The binder covers a surface of bacterial methylenetetrahydrofolate reductase made up of a β-strand, the loops at either end of it and a neighbouring helix. The binder is an 89-residue miniprotein whose last strand runs alongside that target strand.

Target sequence: AAGMSYFITQPVYSKEKIKEVYEATKHLDIPLFIGIMPIASYNNSLFLHNEVPGIKMSEDVLNQFKAVKDDKEKTKELSLRLSKELIDTVHEYFNGLYLITPFQRIDYSLELAAYSKAITQNKEAIS

Starting binder: GAEEEVERFLEAIRRAVRAGELVLEDDDGNVLRLPNAVVEREERDDDGNVEIRLRARDEDNDIIILEINIKVKDGFFYAMIGIILPLRQ

This is the structural model for those sequences.
């Protein structure tokens, strides 16, 4: 027999896209998990923008990664900041999050999961 | 080749799961500890890609569902980690 089903989206990279997915799916009674995959580098952002169908980066995002491309620590700081902003929006519209990171970047997974958990815990405390 | 490397990676995961001591570590030494993880699903496609879904507990003893996705391309394999997080409202 089929197990419990839930659905995972392709990674999203803008608040506008998250809202678009919400409008397209809000009438469905399905467990939907919104994909968040942090951008690991300027080259990664270019690949996503230019080569992955359905994914485009704003010029502002591309320029921010370009400005820090030679600084590993600032690149991670930027990536986490942008990902956290997206996670905030996912929390506003959805009940599921799917964090996607390369095996070599568990640090991103740890920090973003903790960030998301803290939001969930704060909501429970305010109830 | 890459197929043999994938099988060694999978066997290491399976061994760690059986021992109740799965630890994922990245190149910088960051770790995700998944004690008492259980494999809920393992799927392979015709291209040699593998998806393993694990249920475990994190350090706060909260249930975590994790997927390991392995892709083989051009003689190399790549592994991605997906973490499924319910966000109760």
């Amino acid at each position: 027999a089929a197990g419990m089903s839930y659905f995972i989206t392709q990674p999203v990279y803008s608040k506008e896209k998250i809202k678009e997915v919400y409008e397209a799916t809000k009438h469905l009674d399905i467990p939907l998990f919104i994909g968040i995959m942090p951008i690991a580098s300027y080259n990664n952002s270019l690949f996503l923008h230019n080569e992955v169908p359905g994914i485009k980066m704003s010029e502002d995002v591309l320029n921010q990664f370009k400005a820090v491309k030679d600084d590993k620590e600032k690149t991670k700081e930027l990536s986490l900041r942008l990902s956290k902003e997206l996670i905030d929006t996912v929390h506003e519209y959805f009940n599921g999050l799917y964090l996607i990171t390369p095996f070599q970047r568990i640090d991103y997974s740890l920090e973003l999961a903790a960030y998301s958990k803290a939001i969930t815990q704060n909501k429970e405390a305010i109830s | 080749g890459a197929e043999e490397e994938v099988e060694r990676f999978l066997e290491a995961i399976r061994r760690a799961v059986r021992a109740g001591e799965l630890v994922l570590e990245d190149d910088d030494g960051n770790v995700l500890r998944l004690p008492n993880a259980v494999v809920e699903r393992e799927e392979r496609d015709d291209d040699g890609n593998v998806e393993i879904r694990l249920r475990a507990r994190d350090e706060d003893n909260d249930i975590i569902i994790l997927e390991i996705n392995i892709k083989v391309k051009d003689g190399f394999f790549y592994a991605m980690i997906g973490i499924i997080l319910p966000l109760r409202q």

Every structure here, and every gain, loss or tie in binding, is a computational estimate rather than a measurement. Substitutions are always in the binder, and each mutant is built from the best design so far and compared with it.

## Mutant 1: N30P, I81R

After N30P and I81R, the predicted affinity is much lower. Binder N30 originally touches target D107, while I81 pairs its backbone with target T101 and rests against F103 and I106. The mutant has no reliable docked structure. Proline can disrupt a strand, and arginine brings charge to a nonpolar patch, so either could be responsible.

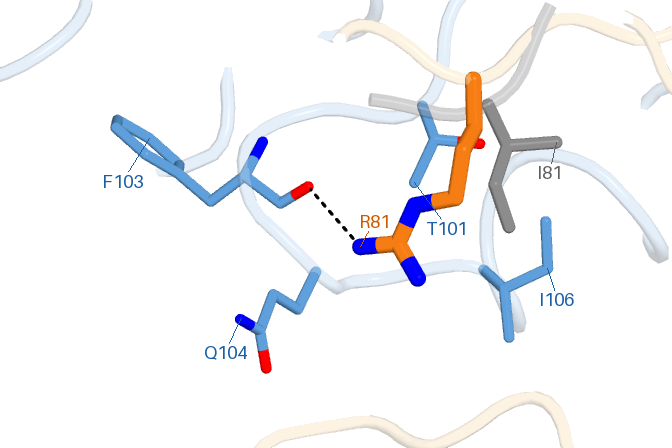
I81R near target T101, F103, Q104 and I106, with the old side chain gray, the new one orange and the target's residues blue. Only one of the repeated predictions is pictured each time, with dashes for its possible hydrogen bonds; the text follows the consensus of the predictions, so the two can differ.

## Mutant 2: E25R, A79V, I81V

With E25R, A79V and I81V, predicted binding is preserved. Position 25 only grazes the target in either form. Both valines keep the backbone hydrogen bonds and packing of the residues they replace, 79 with target F103, and 81 with T101, F103 and I106. Small nonpolar exchanges appear tolerable here, and the starting design is retained.

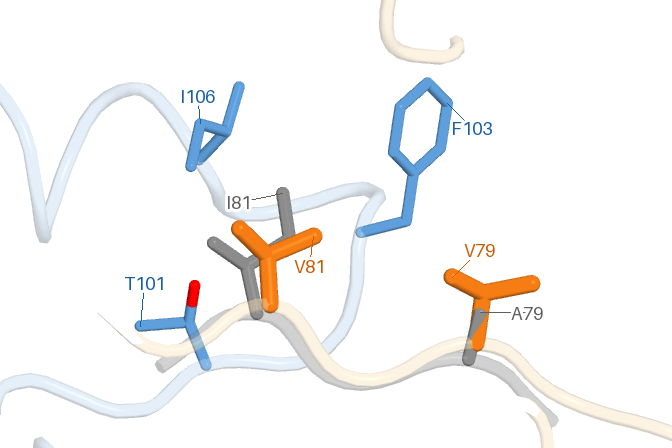
I81V and A79V beside target T101, F103 and I106.

## Mutant 3: D60S, L87K, Q89M

It seems that D60S, L87K and Q89M together are highly unfavorable to predicted binding. No dependable pose emerges. Serine cannot replace the salt bridge from binder D60 to target K117, and lysine puts a charge where L87 nestles among target V90, H91 and N95 to L97. Both are likelier causes than the change at Q89, which had no consistent contact.

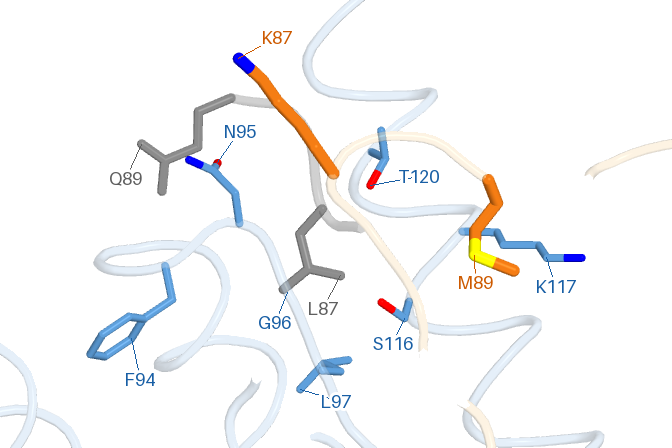
L87K and Q89M near target F94 to L97, S116, K117 and T120.

## Mutant 4: N30E, G82D, L85R

Against the target, the N30E, G82D, L85R form is predicted to perform far worse than the starting design. Its placement is uncertain, but each new charge has a plausible cost. E30 would approach the like charge of target D107, D82 would crowd the paired strands, and R85 replaces a leucine lying against nonpolar target L97, L99 and A113.

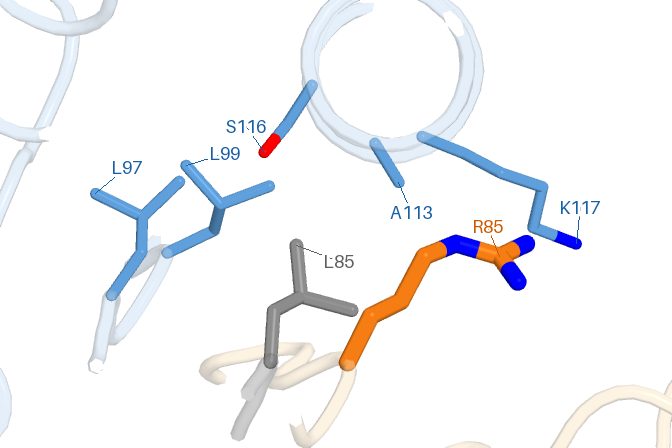
L85R, with the mutant laid onto the earlier design's pose, near target L97, L99, A113, S116 and K117.

## Mutant 5: E59A, M80F, I83L

After E59A, M80F and I83L, the predicted affinity is higher. Position 59 stays clear of the target. F80 keeps methionine's contacts with target T101 and P102 and adds I100, while L83 keeps its backbone pairing with target L99 and now packs against it too. Elsewhere, binder N69 gains a hydrogen bond to target Y98, and R88 to the backbone of H91. Fuller nonpolar packing probably helps, though the credit cannot be divided. All three substitutions are carried forward.

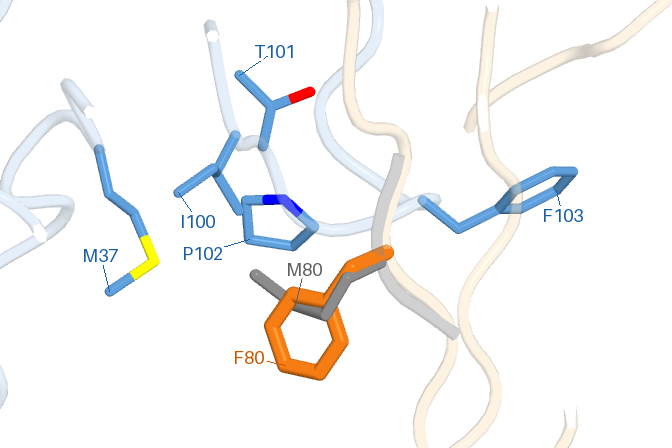
M80F among target M37 and I100 to F103.

## Mutant 6: F80D, I81Q, L85K

With F80D, I81Q and L85K, predicted binding is greatly diminished. Each replaces a nonpolar contact in the binder's last strand with a polar or charged group, and no convincing complex forms. Burying such groups without partners costs them their water, which probably outweighs anything the backbone pairing can supply.

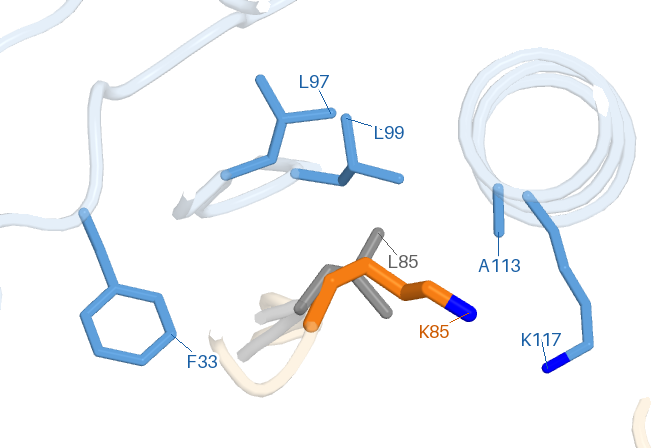
L85K near target F33, L97, L99, A113 and K117.

## Mutant 7: D62Y, P86M

It seems that D62Y with P86M is strongly unfavorable to modelled binding. Y62 still touches target K117 but cannot form the aspartate's salt bridge. M86 lies against target F33, as proline did, and the hydrogen bond from binder N69 to target Y98 disappears. The lost charge pair may matter, as may the loss of proline's rigidity.

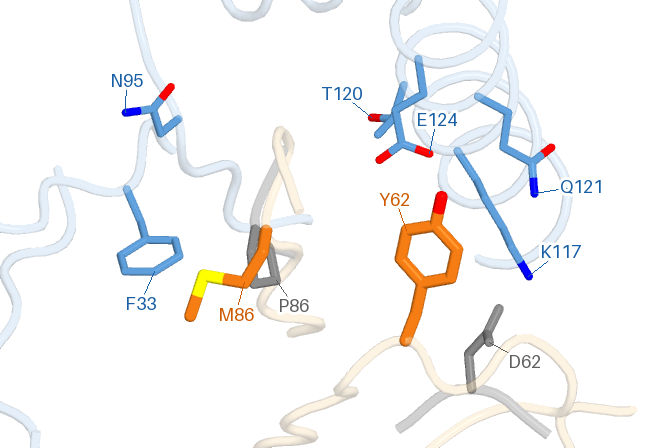
D62Y and P86M with target F33, N95, K117, T120, Q121 and E124.

## Mutant 8: E40P, L85Y

The E40P, L85Y form is expected to perform far worse than the best design so far. It cannot be placed with confidence. Tyrosine may be too large for the space leucine fills between target L97, L99 and A113. However, although E40 makes no lasting target contact, a proline in its strand could damage the binder's fold.

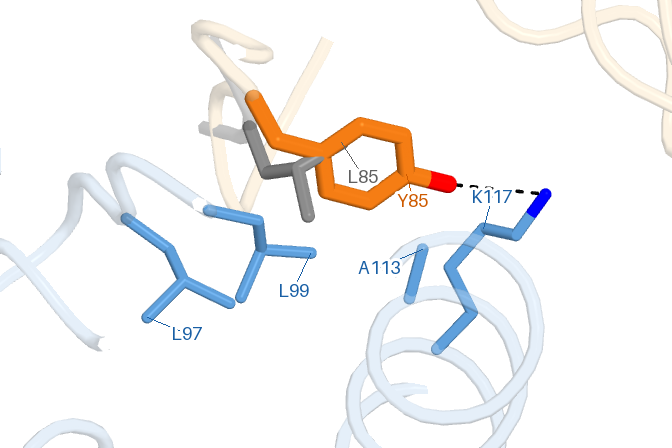
L85Y beside target L97, L99, A113 and K117.

## Mutant 9: D26V, A79Y, L83W

After D26V, A79Y and L83W, the predicted affinity is lower. W83 reaches beyond target L99 to S109, L110 and A113. But V26 loses aspartate's hydrogen bonds to the backbone of target I106 and D107, and Y79 shifts from F103 to Q104. Binder F9 and L24 also leave target F103. The tryptophan's wider reach apparently does not repay these losses.

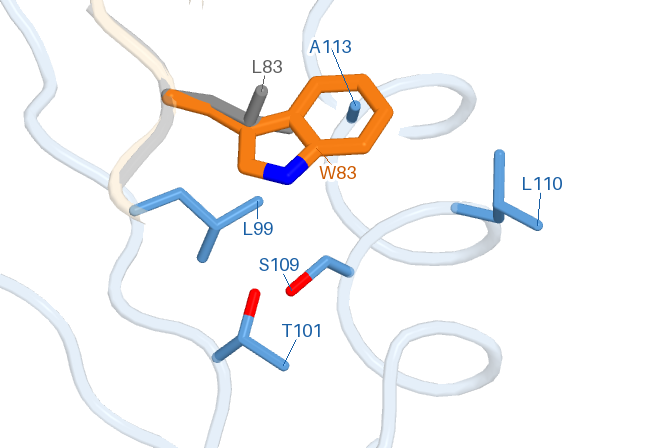
L83W among target L99, T101, S109, L110 and A113.

## Mutant 10: I81V, I84K

With I81V and I84K, predicted binding is diminished. The shorter V81 no longer reaches target I106, and K84 lies against the same aromatic target residues as isoleucine, Y6, F33 and Y98. Since I81V was tolerated in mutant 2, the charge among these rings is the stronger suspect, although the background differs.

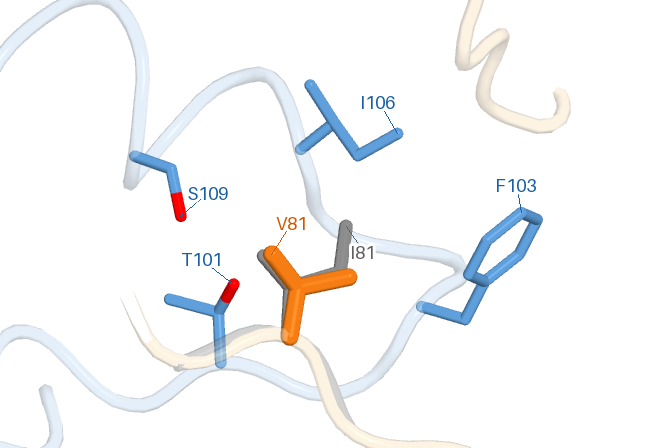
I81V near target T101, F103, I106 and S109.

## Mutant 11: A79I, I84F

It seems that A79I with I84F is favorable to predicted binding. I79 keeps the backbone pairing with target F103 and offers it a larger nonpolar side chain. F84 retains target Y6, F33 and Y98 and extends to I8, suggesting that a ring fills this aromatic patch well. Binder R88 also gains a hydrogen bond to the backbone of target F94. Neither substitution is tested alone, and both join the best design so far.

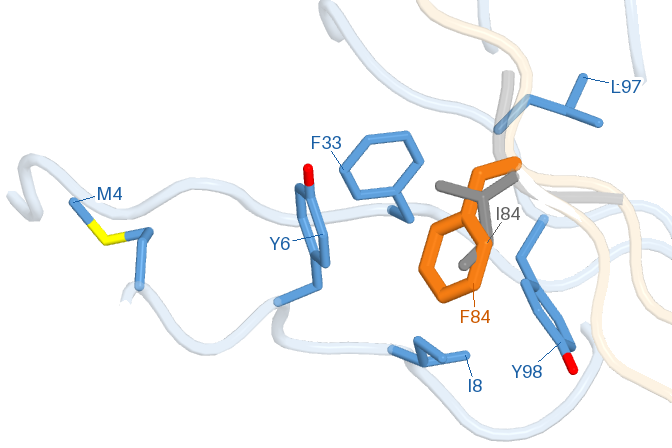
I84F among target M4, Y6, I8, F33, L97 and Y98.

## Mutant 12: Y78E, P86N, L87F

The Y78E, P86N, L87F form is predicted to perform worse than the best design so far. Positions 78 and 86 have little or no target contact before or after. F87 adds target F94 but loses a backbone hydrogen bond to T120. Binder I81 and L85 lose their packing with target I106 and L99 respectively, hinting that the whole strand sits less snugly.

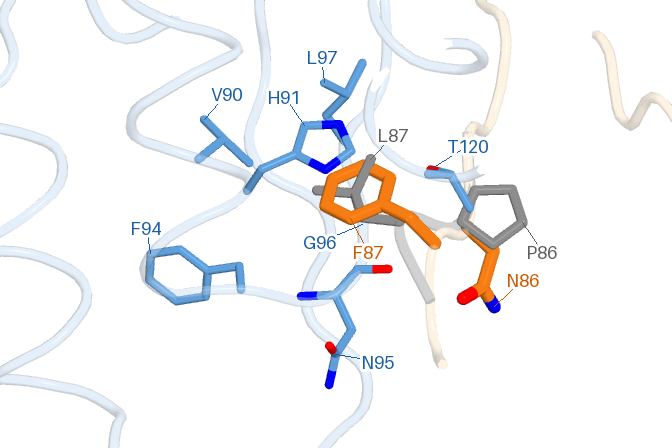
L87F and P86N near target V90, H91, F94 to L97 and T120.

## Mutant 13: G82Y, L83M, P86Q

After G82Y, L83M and P86Q, the predicted affinity is much lower. Q86 settles against target F33 and Y98, but Y82 only brushes the target, and M83 loses leucine's backbone pairing and packing with L99. Binder E67 and N69 no longer hydrogen-bond to target Y98. A bulky ring in place of glycine may be prying the strands apart.

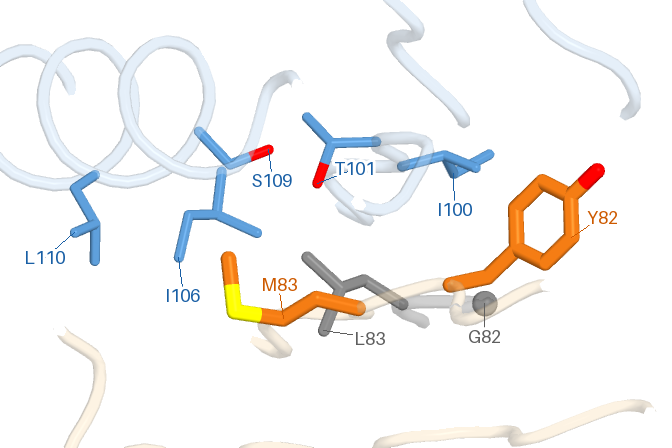
L83M and G82Y, with the old binder laid onto the new pose, near target I100, T101, I106, S109 and L110.

## Mutant 14: V31W, E67I, F84V

With V31W, E67I and F84V, predicted binding is sharply diminished. Position 31 remains marginal to the interface. I67 touches target Y98 but cannot hydrogen-bond to it, and binder N69 loses its bond there too. V84 keeps target F33 and Y98 but falls short of Y6 and I8. The drop probably reflects both lost polar partners and an underfilled aromatic patch.

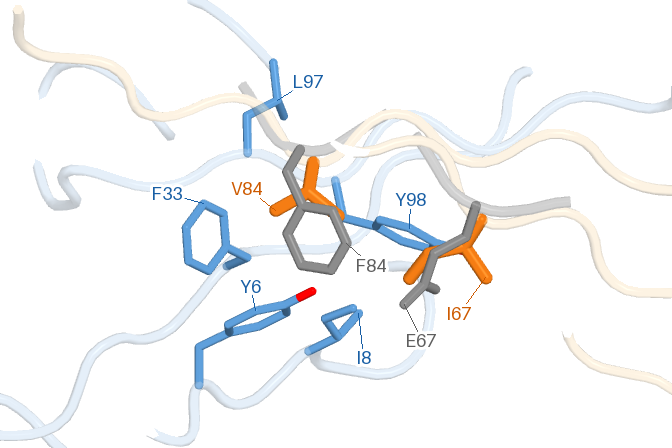
F84V and E67I with target Y6, I8, F33, L97 and Y98.

## Mutant 15: D26E, G82I, Q89R

It seems that D26E, G82I and Q89R together are unfavorable to predicted binding. The longer E26 loses the hydrogen bond to the backbone of target I106 yet stays near the like charge of D107. I82 gains packing with target Y98 and I100, but binder E67 loses its bond to Y98. Position 89 still only skims target E124. The new packing seems not to compensate for the lost hydrogen bonds.

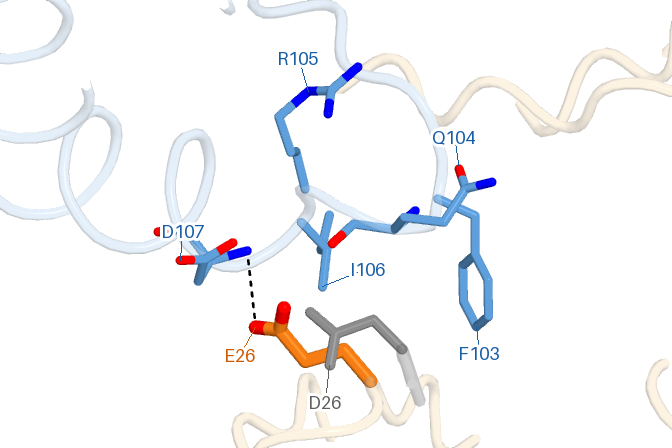
D26E beside target F103 to D107.

## Mutant 16: V31K, L87F, R88N

The V31K, L87F, R88N form is predicted to perform on a par with the best design so far, which is retained. K31 stays peripheral, and F87 again adds target F94. N88 gives up arginine's hydrogen bonds to target H91, F94 and N95, but also removes a positive charge near K123, so these effects may cancel. The tolerance of F87 here suggests that the other substitutions contributed to the decline in mutant 12.

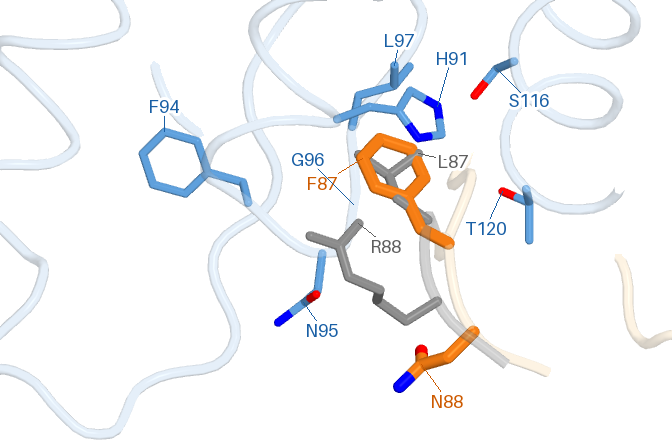
L87F and R88N near target H91, F94 to L97, S116 and T120.

## Mutant 17: L32M, I81L

After L32M and I81L, the predicted affinity is about the same. M32 makes firmer contact with target L110, while L81 keeps T101 and F103 but loses I106. A small gain may offset a small loss, and neither substitution is kept.

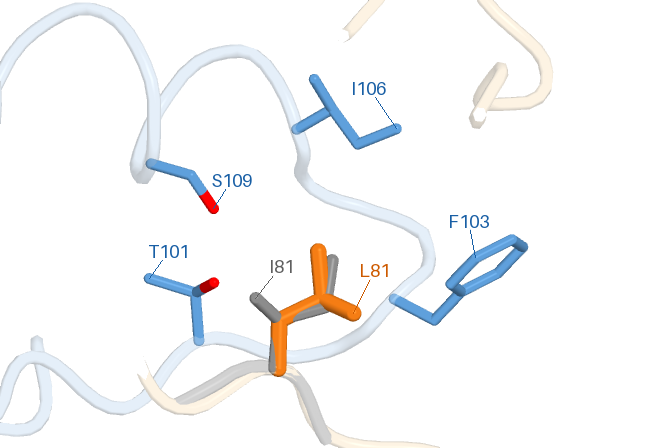
I81L near target T101, F103, I106 and S109.

## The resulting design

The best design overall is mutant 11, which carries E59A, A79I, M80F, I83L and I84F. Its modelled interface is confident, and it is predicted to bind far better than the starting design.

Final binder: GAEEEVERFLEAIRRAVRAGELVLEDDDGNVLRLPNAVVEREERDDDGNVEIRLRARDADNDIIILEINIKVKDGFFYIFIGLFLPLRQ

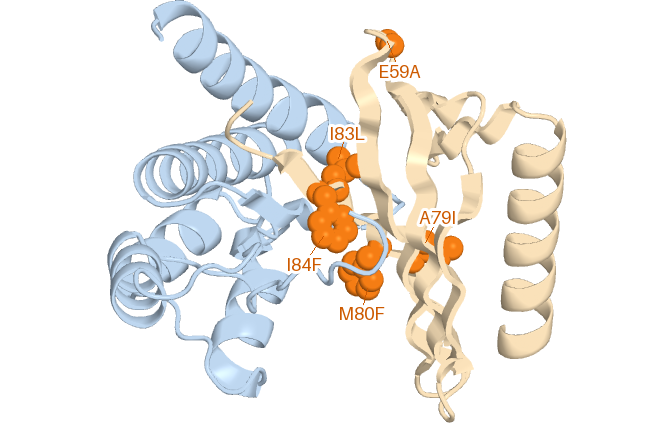
The final complex, with the target pale blue, the binder pale orange and the side chains that differ from the start as orange spheres.

The predictions favor a binder strand whose backbone, at positions 79, 81, 83, 85 and 87, pairs with target F103, T101, L99, L97 and N95. Its side chains are best nonpolar and sized to their sites: isoleucine at 79, a medium aliphatic residue at 81, leucine at 83 and 85, and leucine or phenylalanine at 87. On the strand's other face, the favored design has phenylalanine at 80, against target I100 and P102, and at 84, among target Y6, I8, F33 and Y98.

Around this core, the models favor keeping binder aspartates 58, 60 and 62 near target K117, hydrogen-bonding partners for target Y98 at 67 and 69, and the short D26 against the backbone of target I106. They argue against charges at the strand's nonpolar contacts, new prolines in strands, and replacing G82 or P86, although each of these was tried only alongside other substitutions.